# A helical minibinder against a Brachyspira flagellar protein

The binder covers a surface made largely of β-strands, where aromatic side chains and prolines lie among polar and charged residues, bordered by loops and a short helical stretch. This surface belongs to the putative flagellar filament outer layer-like protein of Brachyspira hyodysenteriae.

Target sequence: MFAQDAAQTGEQTTQNQGENGNNFVTEAITNYLIDDFEFANTWQASMPRDYGVVSIIRREGGPADVVAEGAENNKYILGAKVEYFRTGYPWFSVTPPRPVKIPGYTKELSVWVAGRNHNNRMSFYVYDVNGKPQAVGNEALNFMGWKNITVQIPANIRQEEFRGQVEQGISFMGIHVKVDPRDSYGKYYIYFDQLMAKTDMYLETYREEDDPLDTW

The binder has 77 residues and meets the target with three helices and a loop.

Starting binder sequence: MTAEERLKKLEEIFGILKRLEPGAKSEKLRRQYLYLMALYIPIKEAENDDEHEQNFDQFMRAYEEFLERMEEEARRS

Here is the predicted structure of the unmutated complex.
């Protein structure tokens, strides 16, 4: 119980007690908004040119869980439309204009997806702490309508690098959709809203500004 | 070329791309660079040889275009 905390602070027993003296053993979990797609028109889409055309639209809409009465700043979603030319192993991606640095240590990524019941699969693409591209998740898109897709960041994706002067954590690169060859014909539509990260802000307590320089 | 040979070449080119990144200053070059970085993953995660070859060929074409653009812009500066 966090009120007792809180229980850890005041957390007890198998869930350790929480107090000020125990702050460093308690995770500082928070939700970070990566993109709410209010400016979805700044995103870009890519696919192999020989296999089809992909285009992007910013449009009004969103899942009821995101769009609430009086939520005027949550009006828009990202739509992607694909038209296939040939069979093969098509894919497409939607990417923000620049990779988005996620503060802290990322535990989860999530996005609301309006699916169209194809056997396609999606992943989140990230840069690890050293700038290496990594895929997170392999999530089925064989559903109709809005669903929140959430993935855990695997431990093998490096988010900490204490040698050198590297900004800690990962960056979001984009969403990648791997198209099943048997569904690679005609037109395909998919929509995204409310891209979030669940982060442990413990990394933000690392200090470097007052660390002495080894210049002597 | 085998899949193992393609993966070795991919990692070599990726090292080159990281060294070229500071010189990719125009908006067009920056977009091409990001596209190449994103293509790394489909090659590594291909589930069969046809997919692997398709994704690798796409990467190689994009890489050649990037190098040509880098050269063009370097000559104008």
């Amino acid at each position: 119980m966090f009120a007792q905390d809180a229980a850890q602070t005041g957390e007890q027993t198998t869930q350790n007690q929480g107090e000020n003296g125990n702050n460093f053993v308690t995770e500082a979990i928070t939700n970070y908004l990566i993109d709410d797609f209010e400016f979805a028109n700044t995103w870009q889409a890519s696919m192999p040119r020989d296999y089809g055309v992909v285009s992007i639209i910013r449009r009004e809409g969103g899942p009821a869980d995101v769009v609430a009465e009086g939520a005027e700043n949550n009006k828009y979603i990202l739509g992607a439309k694909v038209e296939y030319f040939r069979t093969g192993y098509p894919w497409f991606s939607v990417t923000p204009p620049r990779p988005v640095k996620i503060p802290g240590y990322t535990k989860e990524l999530s996005v609301w997806v309006a699916g169209r019941n194809h056997n396609n699969r999606m992943s989140f693409y990230v840069y690890d702490v050293n700038g290496k591209p990594q895929a997170v998740g392999n999530e089925a898109l064989n559903f109709m309508g809005w669903k929140n897709i959430t993935v855990q960041i695997p431990a093998n994706i490096r988010q900490e690098e204490f040698r050198g002067q590297v900004e800690q954590g990962i960056s979001f690169m984009g969403i990648h959709v791997k198209v099943d060859p048997r569904d690679s014909y005609g037109k395909y539509y998919i929509y995204f809203d409310q891209l979030m990260a669940k982060t442990d802000m413990y990394l933000e307590t690392y200090r470097e500004e007052d660390d002495p320089l080894d210049t002597w | 070329m085998t899949a193992e040979e393609r993966l070795k070449k991919l990692e070599e080119i990726f090292g080159i791309l990281k060294r070229l990144e500071p010189g990719a200053k125009s908006e067009k070059l920056r977009r091409q660079y990001l596209y190449l970085m994103a293509l790394y993953i489909p090659i590594k995660e291909a589930e069969n040889d046809d997919e692997h070859e398709q994704n690798f060929d796409q990467f190689m074409r994009a890489y050649e275009e990037f190098l040509e653009r880098m050269e063009e812009e370097a000559r104008r500066s």

All structures here are computed, and each mutation's effect is deduced from how a structure predictor scores the interface, with nothing measured. Each variant is made from, and compared with, the best design so far, called the reference. Mutations are always in the binder.

## Helix 1 and helix 3

The variant p.Phe14Tyr is superior by the score to the starting design and becomes the reference. In helix 1, both the old and the new ring rest against target Pro133, while elsewhere binder Arg30 stops packing against target Arg98. Tyrosine preserves the ring-on-proline contact and adds a hydroxyl, which may suit the polar backbone nearby.

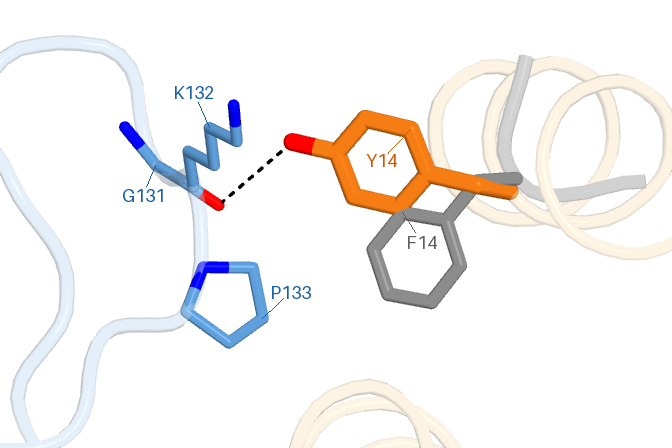
The p.Phe14Tyr site, with the old side chain in gray, the new one in orange, and target Gly131, Lys132 and Pro133 in blue. These views use one predicted model apiece and draw its polar contacts as dashes; the text goes by what most predictions agree on, which may be fewer bonds.

With p.Arg61Glu, predicted affinity is essentially unchanged, and the reference keeps arginine. This helix 3 arginine forms a salt bridge with target Asp50 but lies near the positive target Arg49. Glutamate pairs with Arg49 instead. Because the target offers both charges, the reversal probably trades one interaction for another of similar value.

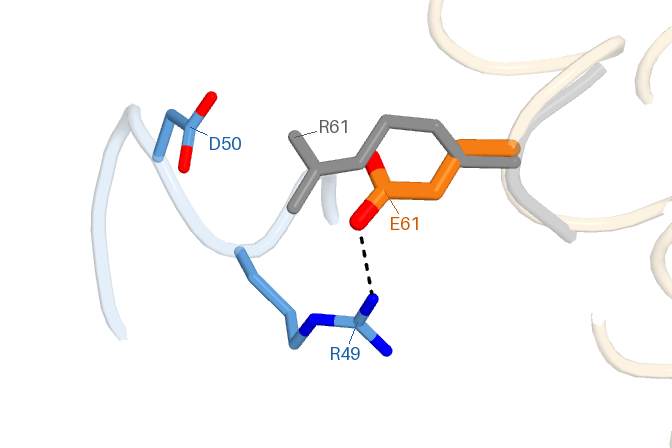
The p.Arg61Glu site beside target Arg49 and Asp50.

## Helix 2 over the strands

The mutation p.Ala38Phe also leaves predicted affinity about level and is not kept. Alanine touches only target Tyr125, whereas phenylalanine also reaches target Ser93, Thr95, Met173, Gly174 and His176. However, binder Arg31 loses target Gln44, and binder Tyr35 loses target Ser46. The large ring may gain its packing at its neighbours' expense.

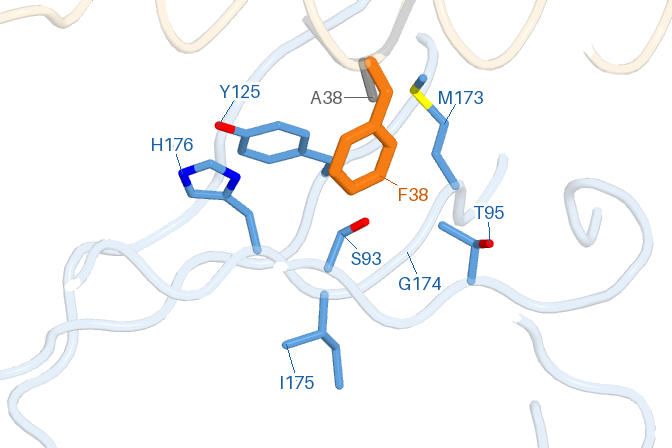
The p.Ala38Phe site with target Ser93, Thr95, Tyr125, Met173 and His176.

Predicted affinity falls with p.Arg31Leu, so arginine stays. Arginine both lies against target Gln44 and hydrogen bonds to it. Leucine maintains the contact but cannot form the bond, suggesting that hydrocarbon alone is a poor match for this polar patch.

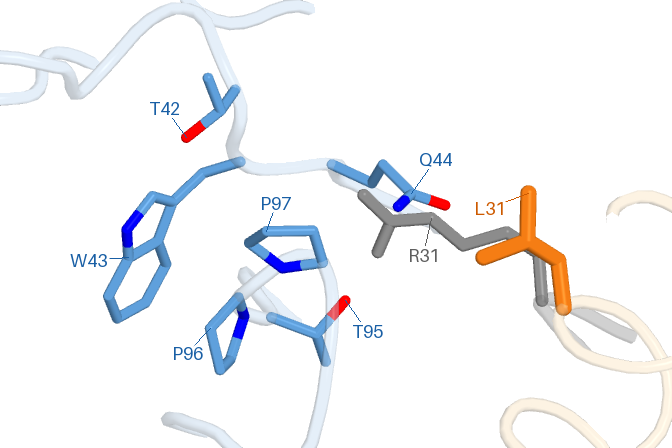
The p.Arg31Leu site with target Gln44, Thr95 and Pro97.

The variant p.Tyr33Met is expected to be a far weaker binder and is discarded. The tyrosine only grazes target Tyr127, and methionine finds no consistent partner, so direct contacts do not explain a loss this large. Elsewhere, binder Tyr14 leaves target Pro133, and binder Arg31 switches its hydrogen bonding from target Gln44 to Thr95 and the Pro97 backbone. The ring may help hold the binder's helices in position.

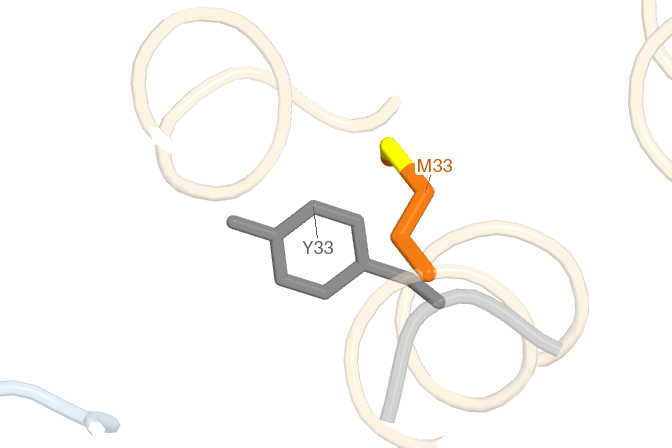
The p.Tyr33Met site, with the old binder superimposed on the new pose and no target residue near enough to draw.

For p.Arg31Gln, predicted affinity holds steady, and the reference stands. Glutamine retains the hydrogen bond to target Gln44 and adds one to the backbone of target Pro97. Taken with the leucine result, this suggests that hydrogen-bonding ability matters more here than positive charge.

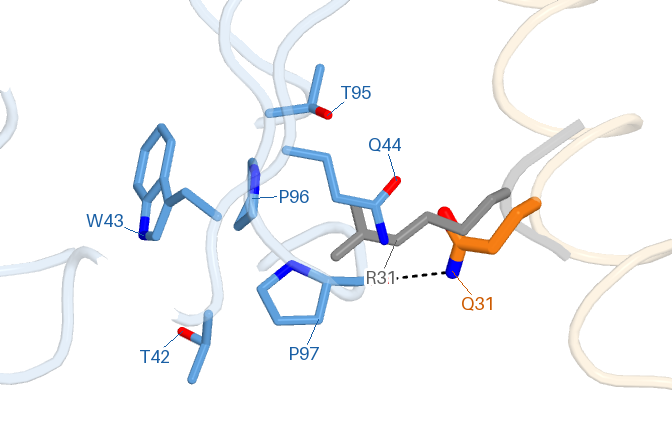
The p.Arg31Gln site with target Gln44, Thr95 and Pro97.

## Around target Tyr89 and Pro133

With p.Glu51Ile, predicted affinity decreases sharply, and glutamate is retained. In helix 3, binder Glu51 lies against target Tyr89 and forms a salt bridge with target Lys178. Isoleucine preserves only the ring contact, and binder Met37 also loses its target partners. The charge pair plausibly helps set the position of the whole binder.

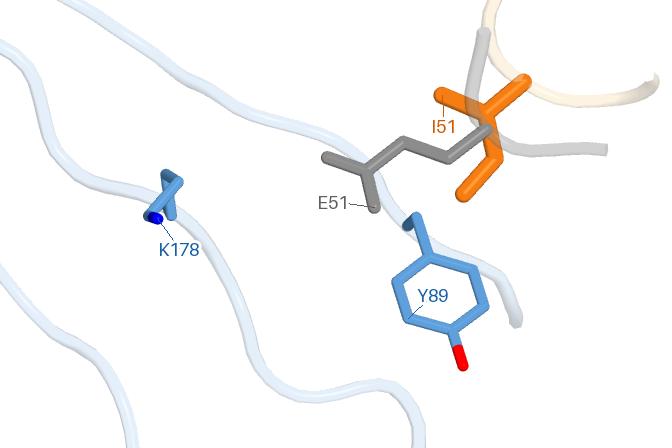
The p.Glu51Ile site with target Tyr89 and Lys178.

The variant p.Met37Lys is far inferior by the score and is dropped. In the reference, this helix 2 methionine nestles against target Tyr127 and Pro133. With lysine, the binder cannot be placed reliably, so its new contacts are unknown. A likely cause is the cost of removing water from a charged amine to set it against largely nonpolar rings.

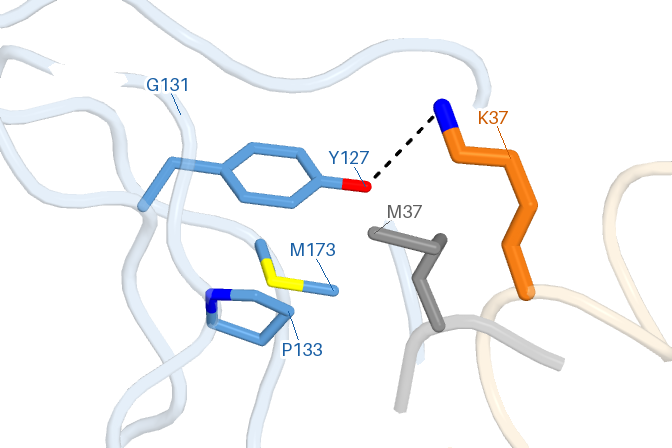
The p.Met37Lys site with target Tyr127, Gly131, Pro133 and Met173.

## Helix 3 and the target's short helix

Predicted affinity decreases with p.Gln54Glu, which is not carried forward. Glutamine contacts target Tyr51 and Tyr89 and hydrogen bonds to the Tyr89 backbone. Glutamate gives up Tyr89, gaining a hydrogen bond to target Tyr51 and a salt bridge with target Arg86. An amide can donate a hydrogen bond while a carboxylate cannot, and the new interactions apparently fail to compensate.

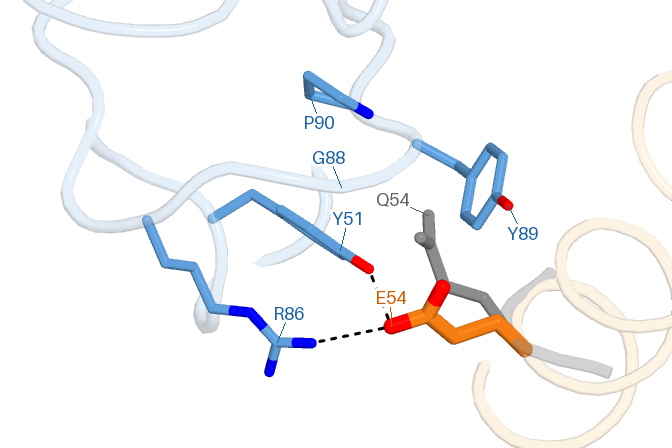
The p.Gln54Glu site with target Tyr51, Arg86 and Tyr89.

One helical turn along, p.Gln58Glu increases predicted affinity and joins Tyr14 in the reference. Both side chains sit against target Pro48. Binder Arg61 now packs against target Arg49 and loses its salt bridge with target Asp50, while binder Arg30 regains its packing with target Arg98. A negative charge near Arg49 may be the advantage, although the glutamate forms no salt bridge in this model. The same substitution thus has opposite effects at two nearby sites.

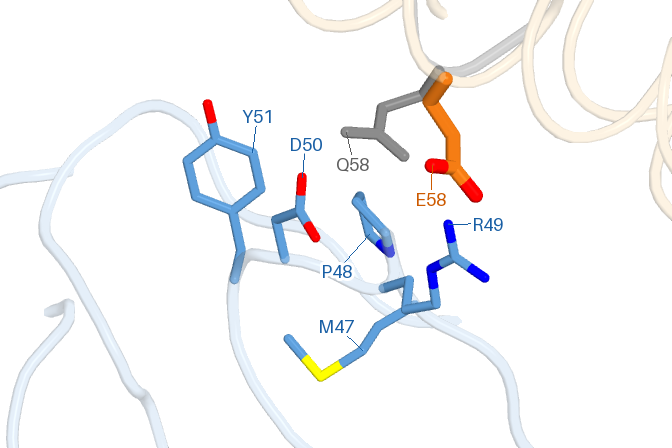
The p.Gln58Glu site with target Pro48, Arg49 and Asp50.

## Helix 2 beside the target's Arg98 loop

The variant p.Leu34Thr is slightly superior by the score and becomes the reference. Leucine and threonine alike only brush target Pro99, Tyr127 and Met173, so local contacts offer no clear explanation. Farther away, binder Glu58 gains a hydrogen bond to the target Arg49 backbone, and binder Tyr14 loses one to the target Gly131 backbone.

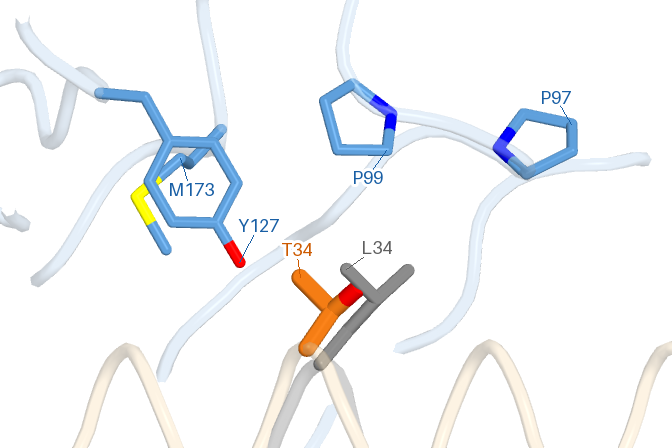
The p.Leu34Thr site with target Pro97, Pro99, Tyr127 and Met173.

Predicted affinity hardly moves with p.Arg30Lys, so arginine remains. Either residue leans on target Arg98, placing two positive charges together. Contacts shift elsewhere, including the loss of those between binder Arg31 and target Gln44, but the similar local chemistry probably explains the tie.

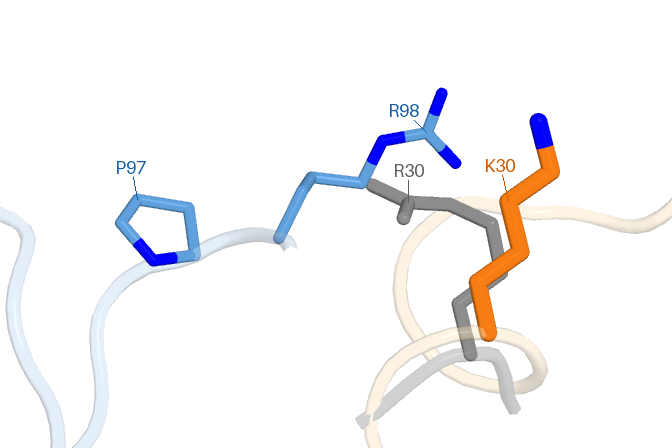
The p.Arg30Lys site with target Pro97 and Arg98.

## Around target Trp91 and Tyr125

The variant p.Pro42Phe is expected to be a slightly weaker binder and is set aside. Proline contacts target Tyr125 and His176, and phenylalanine extends this to target Trp91 and Lys178. Meanwhile, binder Ile41 loses target Ala135. Although proline often disrupts helices, its compact shape may fit this spot a little better.

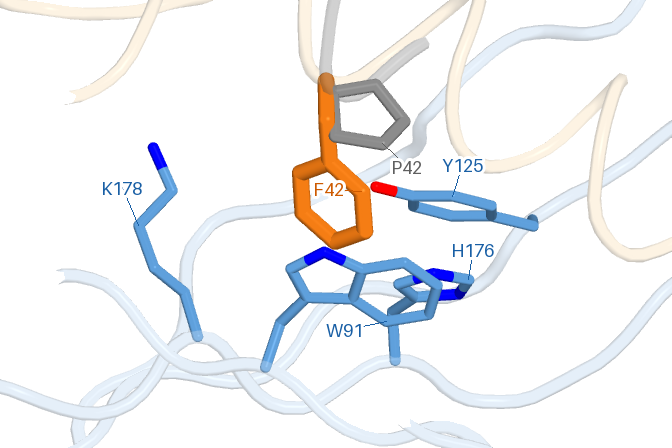
The p.Pro42Phe site with target Trp91, Tyr125, His176 and Lys178.

With p.Tyr35Thr, predicted affinity falls, and the reference keeps tyrosine. The ring lies against target Ser46 and Trp91, whereas threonine makes no lasting contact with the target. It is probably too short to span the gap.

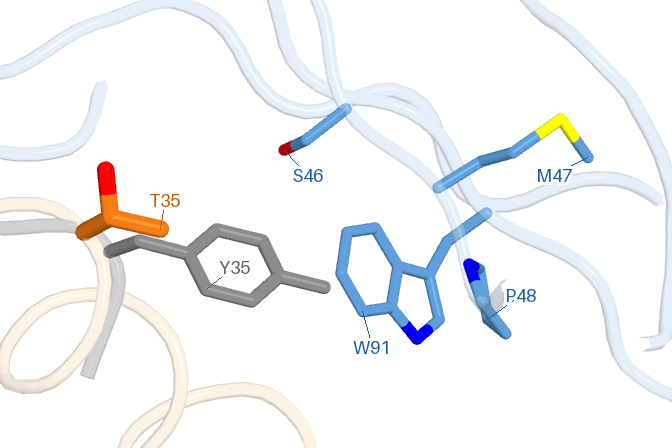
The p.Tyr35Thr site with target Ser46, Met47, Pro48 and Trp91.

Predicted affinity rises slightly with p.Ala38Ile, and the mutation is kept. Isoleucine retains alanine's contact with target Tyr125 and adds target Trp91, Ser93 and Met173. Binder Tyr35 also gains packing and a backbone hydrogen bond with target Met47, though a few other contacts are lost. Since phenylalanine brings no gain here in an earlier reference, a medium-sized side chain may fill the space with less disturbance.

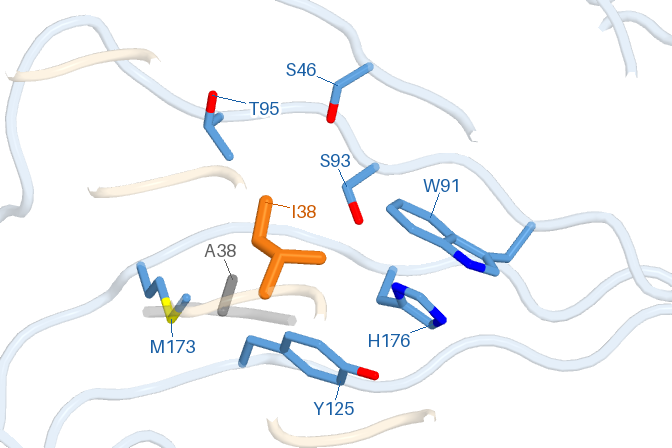
The p.Ala38Ile site with target Trp91, Ser93, Tyr125 and Met173.

## The whole interface

The best design is p.Phe14Tyr/p.Leu34Thr/p.Ala38Ile/p.Gln58Glu. It is far superior to the start by the score, and its interface is predicted with confidence. In this model, binder Glu58 does form a salt bridge with target Arg49.

Final binder sequence: MTAEERLKKLEEIYGILKRLEPGAKSEKLRRQYTYLMILYIPIKEAENDDEHEQNFDEFMRAYEEFLERMEEEARRS

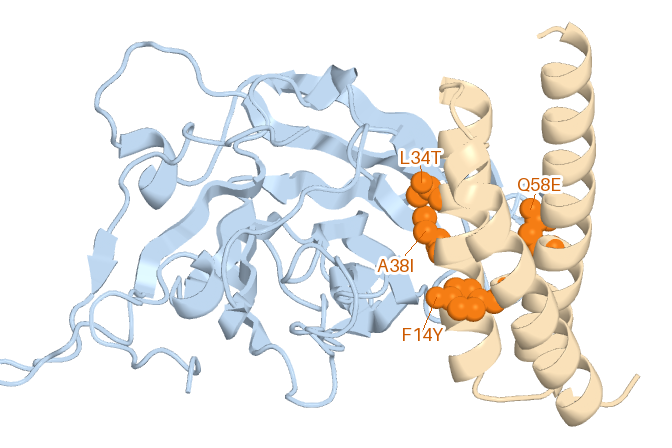
The final complex, with the target in pale blue, the binder in pale orange, and side chains that differ from the start as orange spheres.

The predictions favor a largely nonpolar face on binder helix 2: an aromatic ring at 35 against target Trp91, methionine at 37 against target Tyr127 and Pro133, a medium hydrophobic residue at 38, and compact proline at 42. Binder Leu39, Tyr40 and Ile41 extend this face but are untested. Tyrosine is preferred at binder positions 14 and 33, and threonine marginally at 34.

Around this face, they favor a hydrogen-bonding side chain at binder position 31, an amide at 54 for the target Tyr89 backbone, and acids at 51 and 58 facing target Lys178 and Arg49. Binder position 61 tolerates either charge, and 30 accepts arginine or lysine. In the binder, the predictions argue against a positive charge at 37, a negative one at 54, purely nonpolar residues at 31 or 51, and removing the rings at 33 or 35.